Scientist: The target is the bacterial large ribosomal subunit protein uL5: MADAYTPRFRKLYDETIVKAMTEKFGYKNHMEVPKITKIVLNMGVGEATQDKKKVEQAALEMTKIAGQKAVITKAKKSIAQFKLREGMPIGAKVTLRRERMYEFLDRFVTIALPRVRDFRGLNPKSFDGRGNYATGLKEQLIFPEISYDSVDKIRGMDVIVATTAKTDDEARELLRLFGFPFPADNEDQKQAA

The starting minibinder is: MVEELLKKYEKTVEKYVKEGKSYGELMEKIGLDPEDFSKMSFDEREEFFMLLIVIYEMLKEEQ

Computed backbone of the complex, before any changes:
């Protein structure tokens, strides 16, 4: 009996995306093909100065979303203008790798993003010049793991994707092949014409 | 430096909160300047976004 489970998006990468990337960019061996190395989720808690228990609640929500225990983040430096003091709990973070990363990625692209109201696509320019991507989400409720009735407060989230790509063009195509909904309608119109 | 970049965008964050714009909209506005992010390490970029969302949420709570 095989106890090993391969996430659907890991299989997609191995069976389809590697080939498509190689065809487009001309890689000479499979080790050159970019891959996603980790996904970092952040949630910030605005009332942390008043109620530190809200940070713990955010961490519990993040744990449900990620399928992995979230870590409470603390301010590394004081920023007096915003009442932030070094060491103060300010939010929750989780870093996803390997199988849990691919499982989250599948849910994110397939279930969560289609739930975004007034969604016009992800920004295709939000890369750092080194093949890493970041986007912000309006609300945690887009994730199926979060029930509307159980949410104390609607909170935004960061989704940060690290890749081994050396250029943003390679990273963008990698993410597009995973199903990231960059504004394809406008590109399809321009390219088809 | 993360603190310098946060100060650069302080007015934008205040404006977006005042106008009722979402964090997603704020991220799209700020994420459009690759000069800011190409100079940062991954850890610095992660710290920036964590502080950005916290500041956004704190200002929103004060409304």

Where does it sit?

Colleague: Binder helices 2 and 3 lie across target strands carrying V40, A134 and I160. The binder's connecting loop meets target D128 and R130, and helix 1 reaches target Q81 and F82. All structures and binding effects here come from modeling and are untested by experiment.

Scientist: The starting design is our first template, the best so far. Binder M27 rests on target A134, T135 and G136, F37 on target D128, and L51 grazes target I79, L84 and I90. How would M27Q+F37Y+L51H change engagement?

Colleague: Predicted engagement is about the same, so the template stays. Q27 hydrogen-bonds to target D158 and the T135 and G136 backbone, and H51 to the target K76 backbone. These bonds may only repay the cost of shedding water.

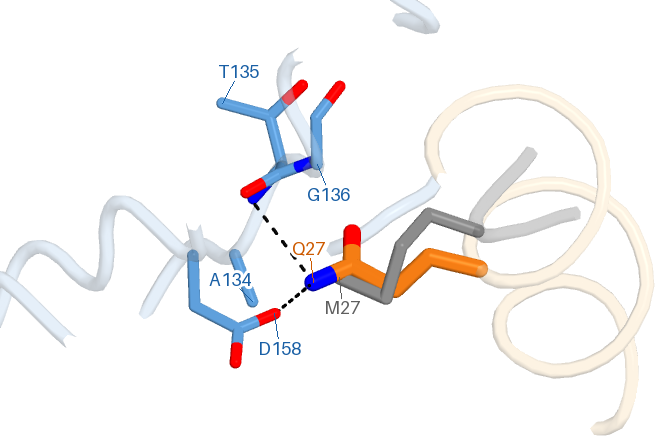
M27Q beside target A134, T135, G136 and D158, with the old side chain gray, the new orange and the target blue. Here and below, any dashes link polar atoms that lie close in one sampled model; the discussion ignores those that don't recur across predictions.

Scientist: Binder F48 has no stable target contact, F49 lies on target A134 and I160, and V54 on target G44 and I90. What's F48L+F49K+V54I likely to do to binding?

Colleague: Likely diminish it greatly, with no reliable pose emerging. A lysine charge on that nonpolar patch is a plausible cause, though the substitutions aren't separated.

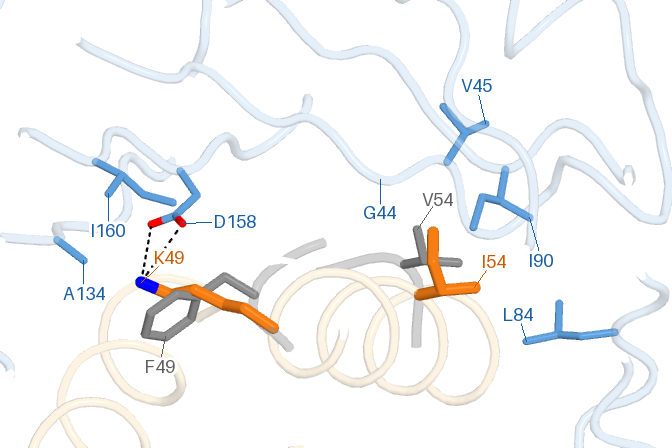
V54I and F49K near target G44, I90, A134 and I160.

Scientist: Binder E10 hydrogen-bonds to target Q81, F37 touches target D128, and F42 covers target K38, V40, N132, I160 and A162. Does E10L+F37V+F42I hurt binding?

Colleague: No, predicted binding is essentially unchanged. L10 leans on target Q81 and F82, V37 still meets D128, and I42 keeps only N132. A new salt bridge from binder E46 to target K38 may compensate.

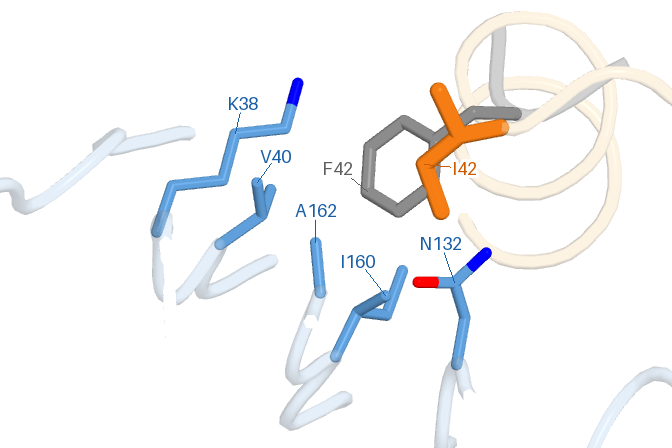
F42I with target K38, V40, N132, I160 and A162.

Scientist: Binder I53, in helix 3, sits against target G156 and M157. Judge the I53Q variant: does binding drop?

Colleague: Yes, it drops in the prediction. Q53 hydrogen-bonds to the target G44 and G156 backbone, but binder E57 loses its own bond to G156. A longer, polar side chain seems to disturb its neighbors here.

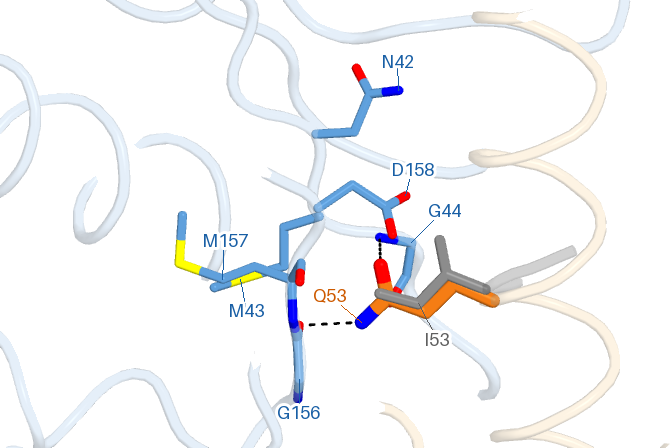
I53Q among target M43, G44, G156 and M157.

Scientist: Is binding lower or higher after I53F, at that same spot against target G156 and M157?

Colleague: Predicted to be far lower, and the model finds no convincing placement. The ring probably can't fit so near the target backbone.

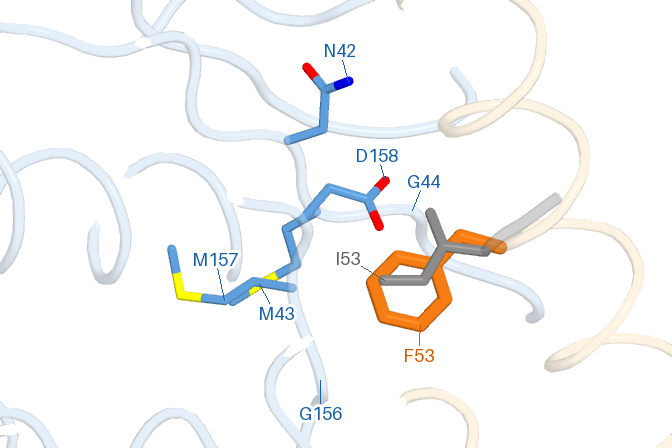
I53F among target M43, G44, G156 and M157.

Scientist: Binder F37, in the loop, leans on target D128. How would F37N change engagement?

Colleague: It leaves modeled engagement about level. N37 also touches D128, which suggests this contact needs no aromatic ring.

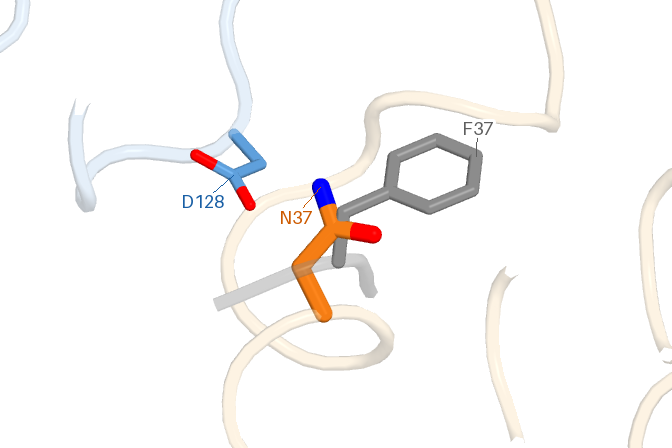
F37N next to target D128.

Scientist: Besides F37 on target D128 and I53 on target G156 and M157, binder M40 makes a backbone hydrogen bond with target R130. What's F37K+M40Q+I53V likely to do?

Colleague: Likely enhance binding, and this becomes the template. V53 fits against target G156 and D158, K37 has no lasting contact, and Q40 only brushes R130. Valine may suit the tight space, but no substitution can take the credit alone.

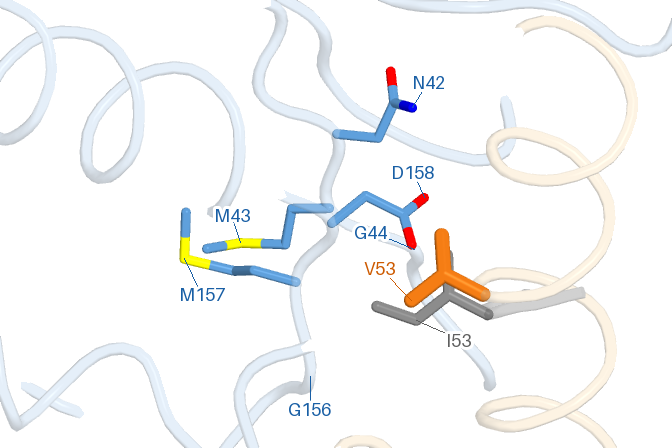
I53V near target G156, M157 and D158.

Scientist: Binder I55, in helix 3, rests on target F82. Does I55V hurt binding?

Colleague: No, computed binding hardly moves, so I55 stays. Valine still reaches F82, and the missing carbon appears dispensable.

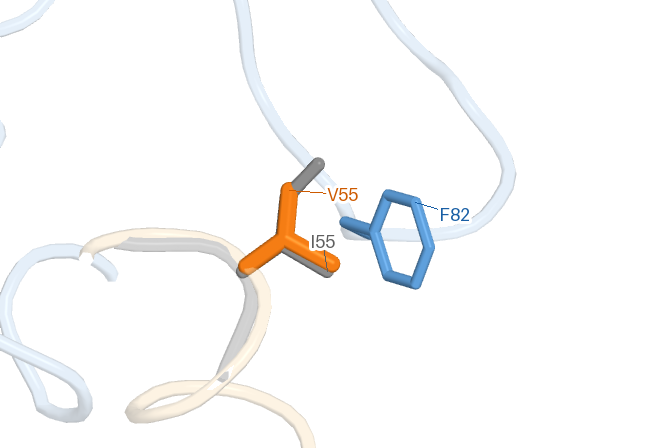
I55V against target F82.

Scientist: Binder L32 now nestles against target S126 to D128 and N132 to A134. E57 hydrogen-bonds to the target G156 backbone, and E61 pairs with target K153. Judge L32F+E57K+E61D: does binding drop?

Colleague: Yes, predicted binding drops sharply, leaving no trustworthy pose. Phenylalanine could crowd the loop, lysine reverses a charge near target R155, and aspartate may fall short of K153. Any of these could be responsible.

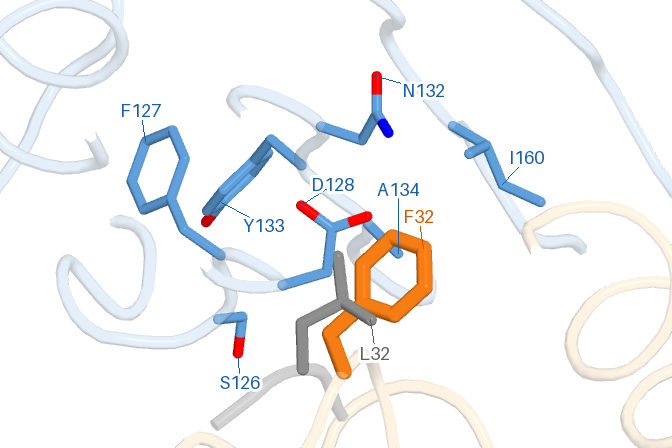
L32F with target S126, F127, D128, N132 and A134.

Scientist: In this template, binder F42 touches target N132, I160 and A162. Is binding lower or higher after F42I alone?

Colleague: Neither; the prediction is essentially the same. I42 retains N132 and I160, so a smaller hydrophobe seems sufficient.

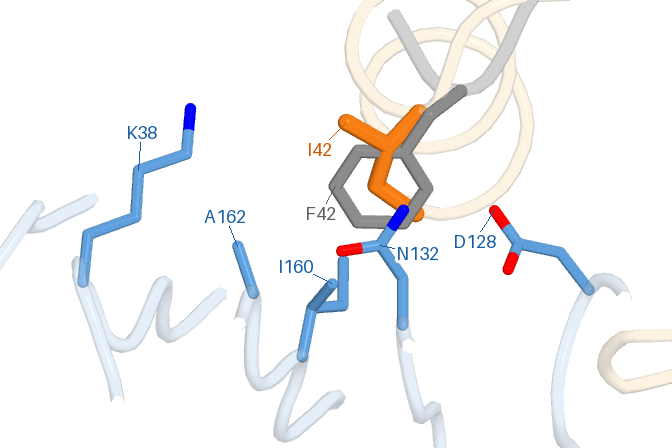
F42I beside target N132, I160 and A162.

Scientist: Binder L32, in helix 2, lies against target S126 to D128 and N132 to A134. How would L32S change engagement?

Colleague: It strengthens predicted engagement, and the template takes on S32. Serine gives up that packing and hydrogen-bonds to target N123, while binder S38 gains a backbone-to-backbone bond with target D128. A small polar residue may let the two loops settle together better.

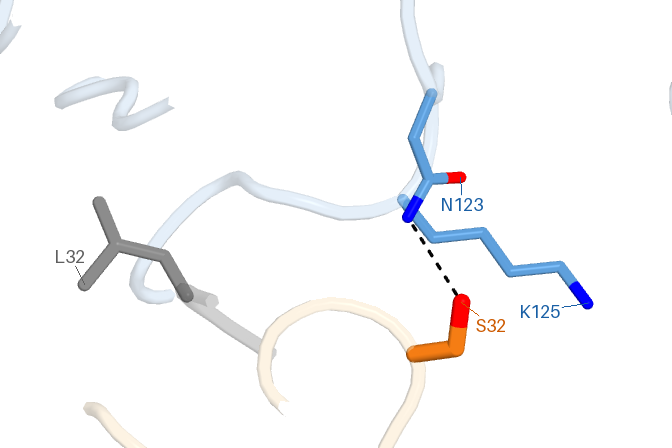
L32S near target N123 and K125, with the old binder overlaid on the new pose.

Scientist: Binder E10 hydrogen-bonds to target Q81, E14 skims target Q81 and F82, and K37 now touches target D128. What's E10A+E14A+K37G likely to do?

Colleague: Likely diminish binding. All three positions keep little or no contact, and binder S32 loses its bond to target N123. Glycine may loosen the loop, though the alanines could contribute too.

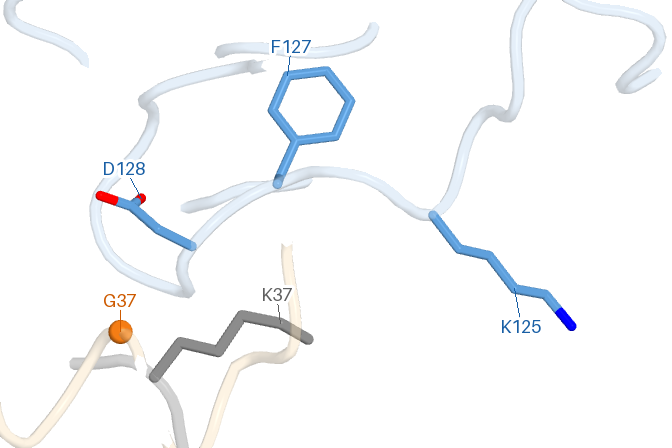
K37G near target K125, F127 and D128.

Scientist: Binder E28 touches target N123 and shares a backbone hydrogen bond with it, S41 grazes target R130, and E62 pairs with target K83. Does E28Y+S41L+E62P hurt binding?

Colleague: Yes, predicted binding suffers badly. Y28 lies on target G136 and K138 instead, L41 and P62 make no stable contact, and binder S38 loses its bonds to target D128 and R130. Losing polar anchors in several places probably adds up.

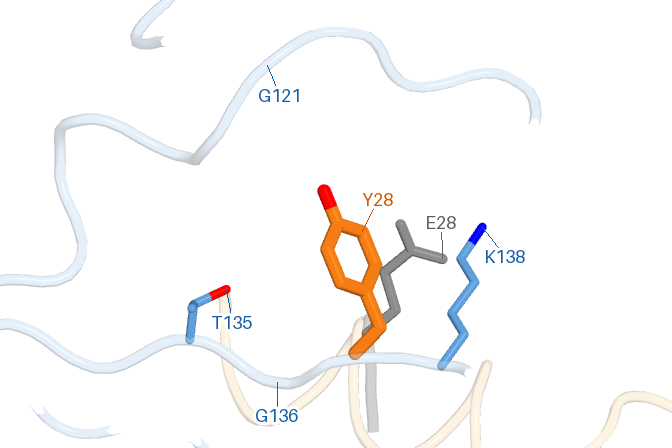
E28Y near target G136 and K138, with the old binder overlaid on the new pose.

Scientist: Binder E10 bonds to target Q81, K37 meets target D128, and binder E47 forms a salt bridge with target K76. Judge E10R+K37R+E47R: does binding drop?

Colleague: Yes, it is expected to drop. R37 gains hydrogen bonds to the target K125 and F127 backbone, but R10 no longer hydrogen-bonds to Q81, and R47 puts a positive charge beside K76. That repulsion may contribute, as may the lost bonds to target N123.

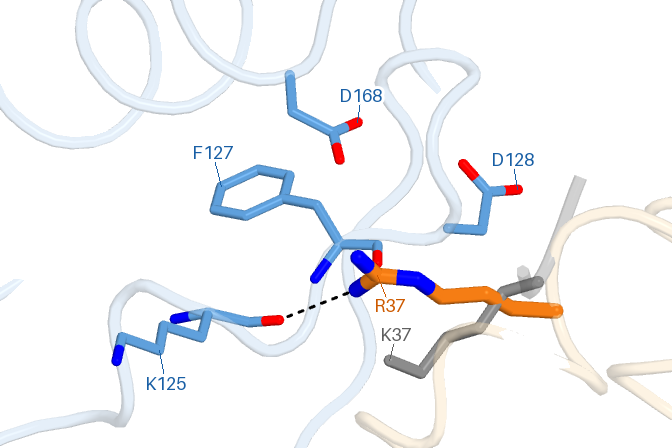
K37R with target K125, F127 and D128.

Scientist: Binder M50, in helix 3, contacts target N42 and T73. Is binding lower or higher after M50A?

Colleague: Neither, by prediction, so M50 stays. A50 still touches N42 and gains a backbone hydrogen bond with target D158. Methionine's length apparently adds little.

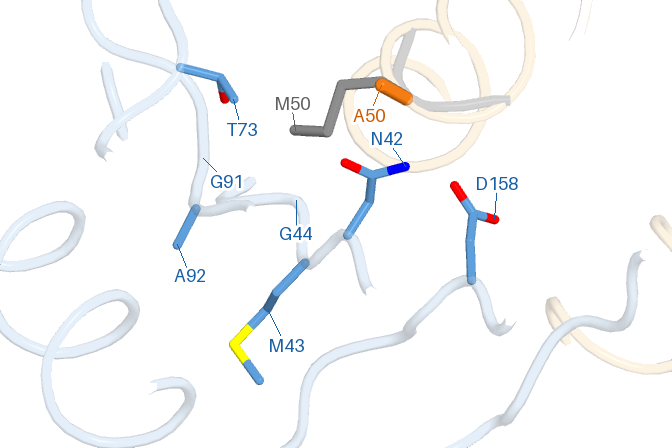
M50A among target N42, T73 and D158.

Scientist: Binder K37 touches target D128, Q40 brushes target R130, and I55 rests on target F82. How would K37Y+Q40E+I55V change engagement?

Colleague: It weakens modeled engagement. Y37 and V55 keep those partners, and E40 makes a backbone hydrogen bond with R130. Binder S38 loses its bond to D128, but the contacts don't clearly explain the decline.

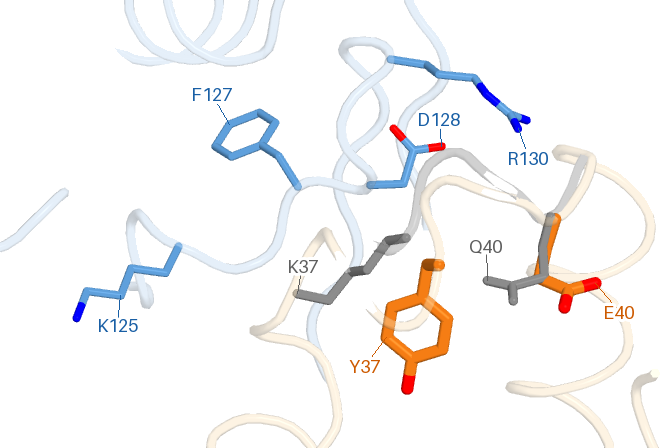
K37Y and Q40E near target D128 and R130.

Scientist: Which design comes out best?

Colleague: The one carrying L32S+F37K+M40Q+I53V, predicted to bind far better than the start: MVEELLKKYEKTVEKYVKEGKSYGELMEKIGSDPEDKSKQSFDEREEFFMLLVVIYEMLKEEQ

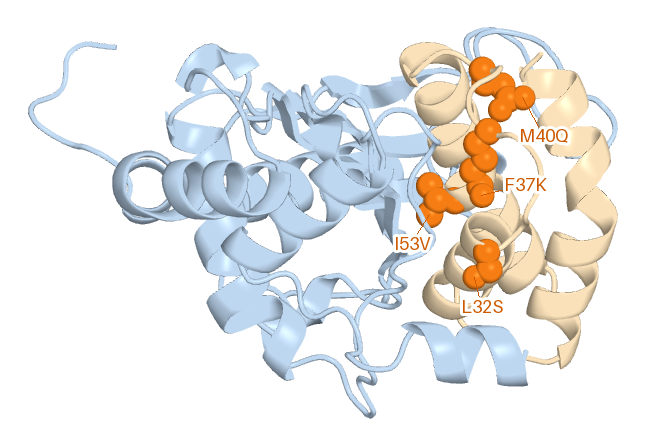
The final complex, with the target pale blue, the binder pale orange and the changed side chains as orange spheres.

Scientist: So what does this target want from a binder?

Colleague: The predictions favor a largely hydrophobic helix 3 face, with F49 on target A134 and I160, V54 on target I90, and a small nonpolar residue at 53, where glutamine and phenylalanine fare worse. Binder positions 42, 50 and 55 accept smaller hydrophobes. Binder Y23 and M27 cover the strand around target G136, though those two are never tested alone.

Around that center, they favor serine at 32 for target N123, and a loop whose S38 bonds to target D128 and R130. The best design also keeps E57 at the target G156 backbone, and binder E47, E61 and E62 facing target K76, K153 and K83. Bulk at 32, lysine at 49, glycine at 37 and positive charges at 47 or 57 look best avoided, although each appears only alongside other substitutions.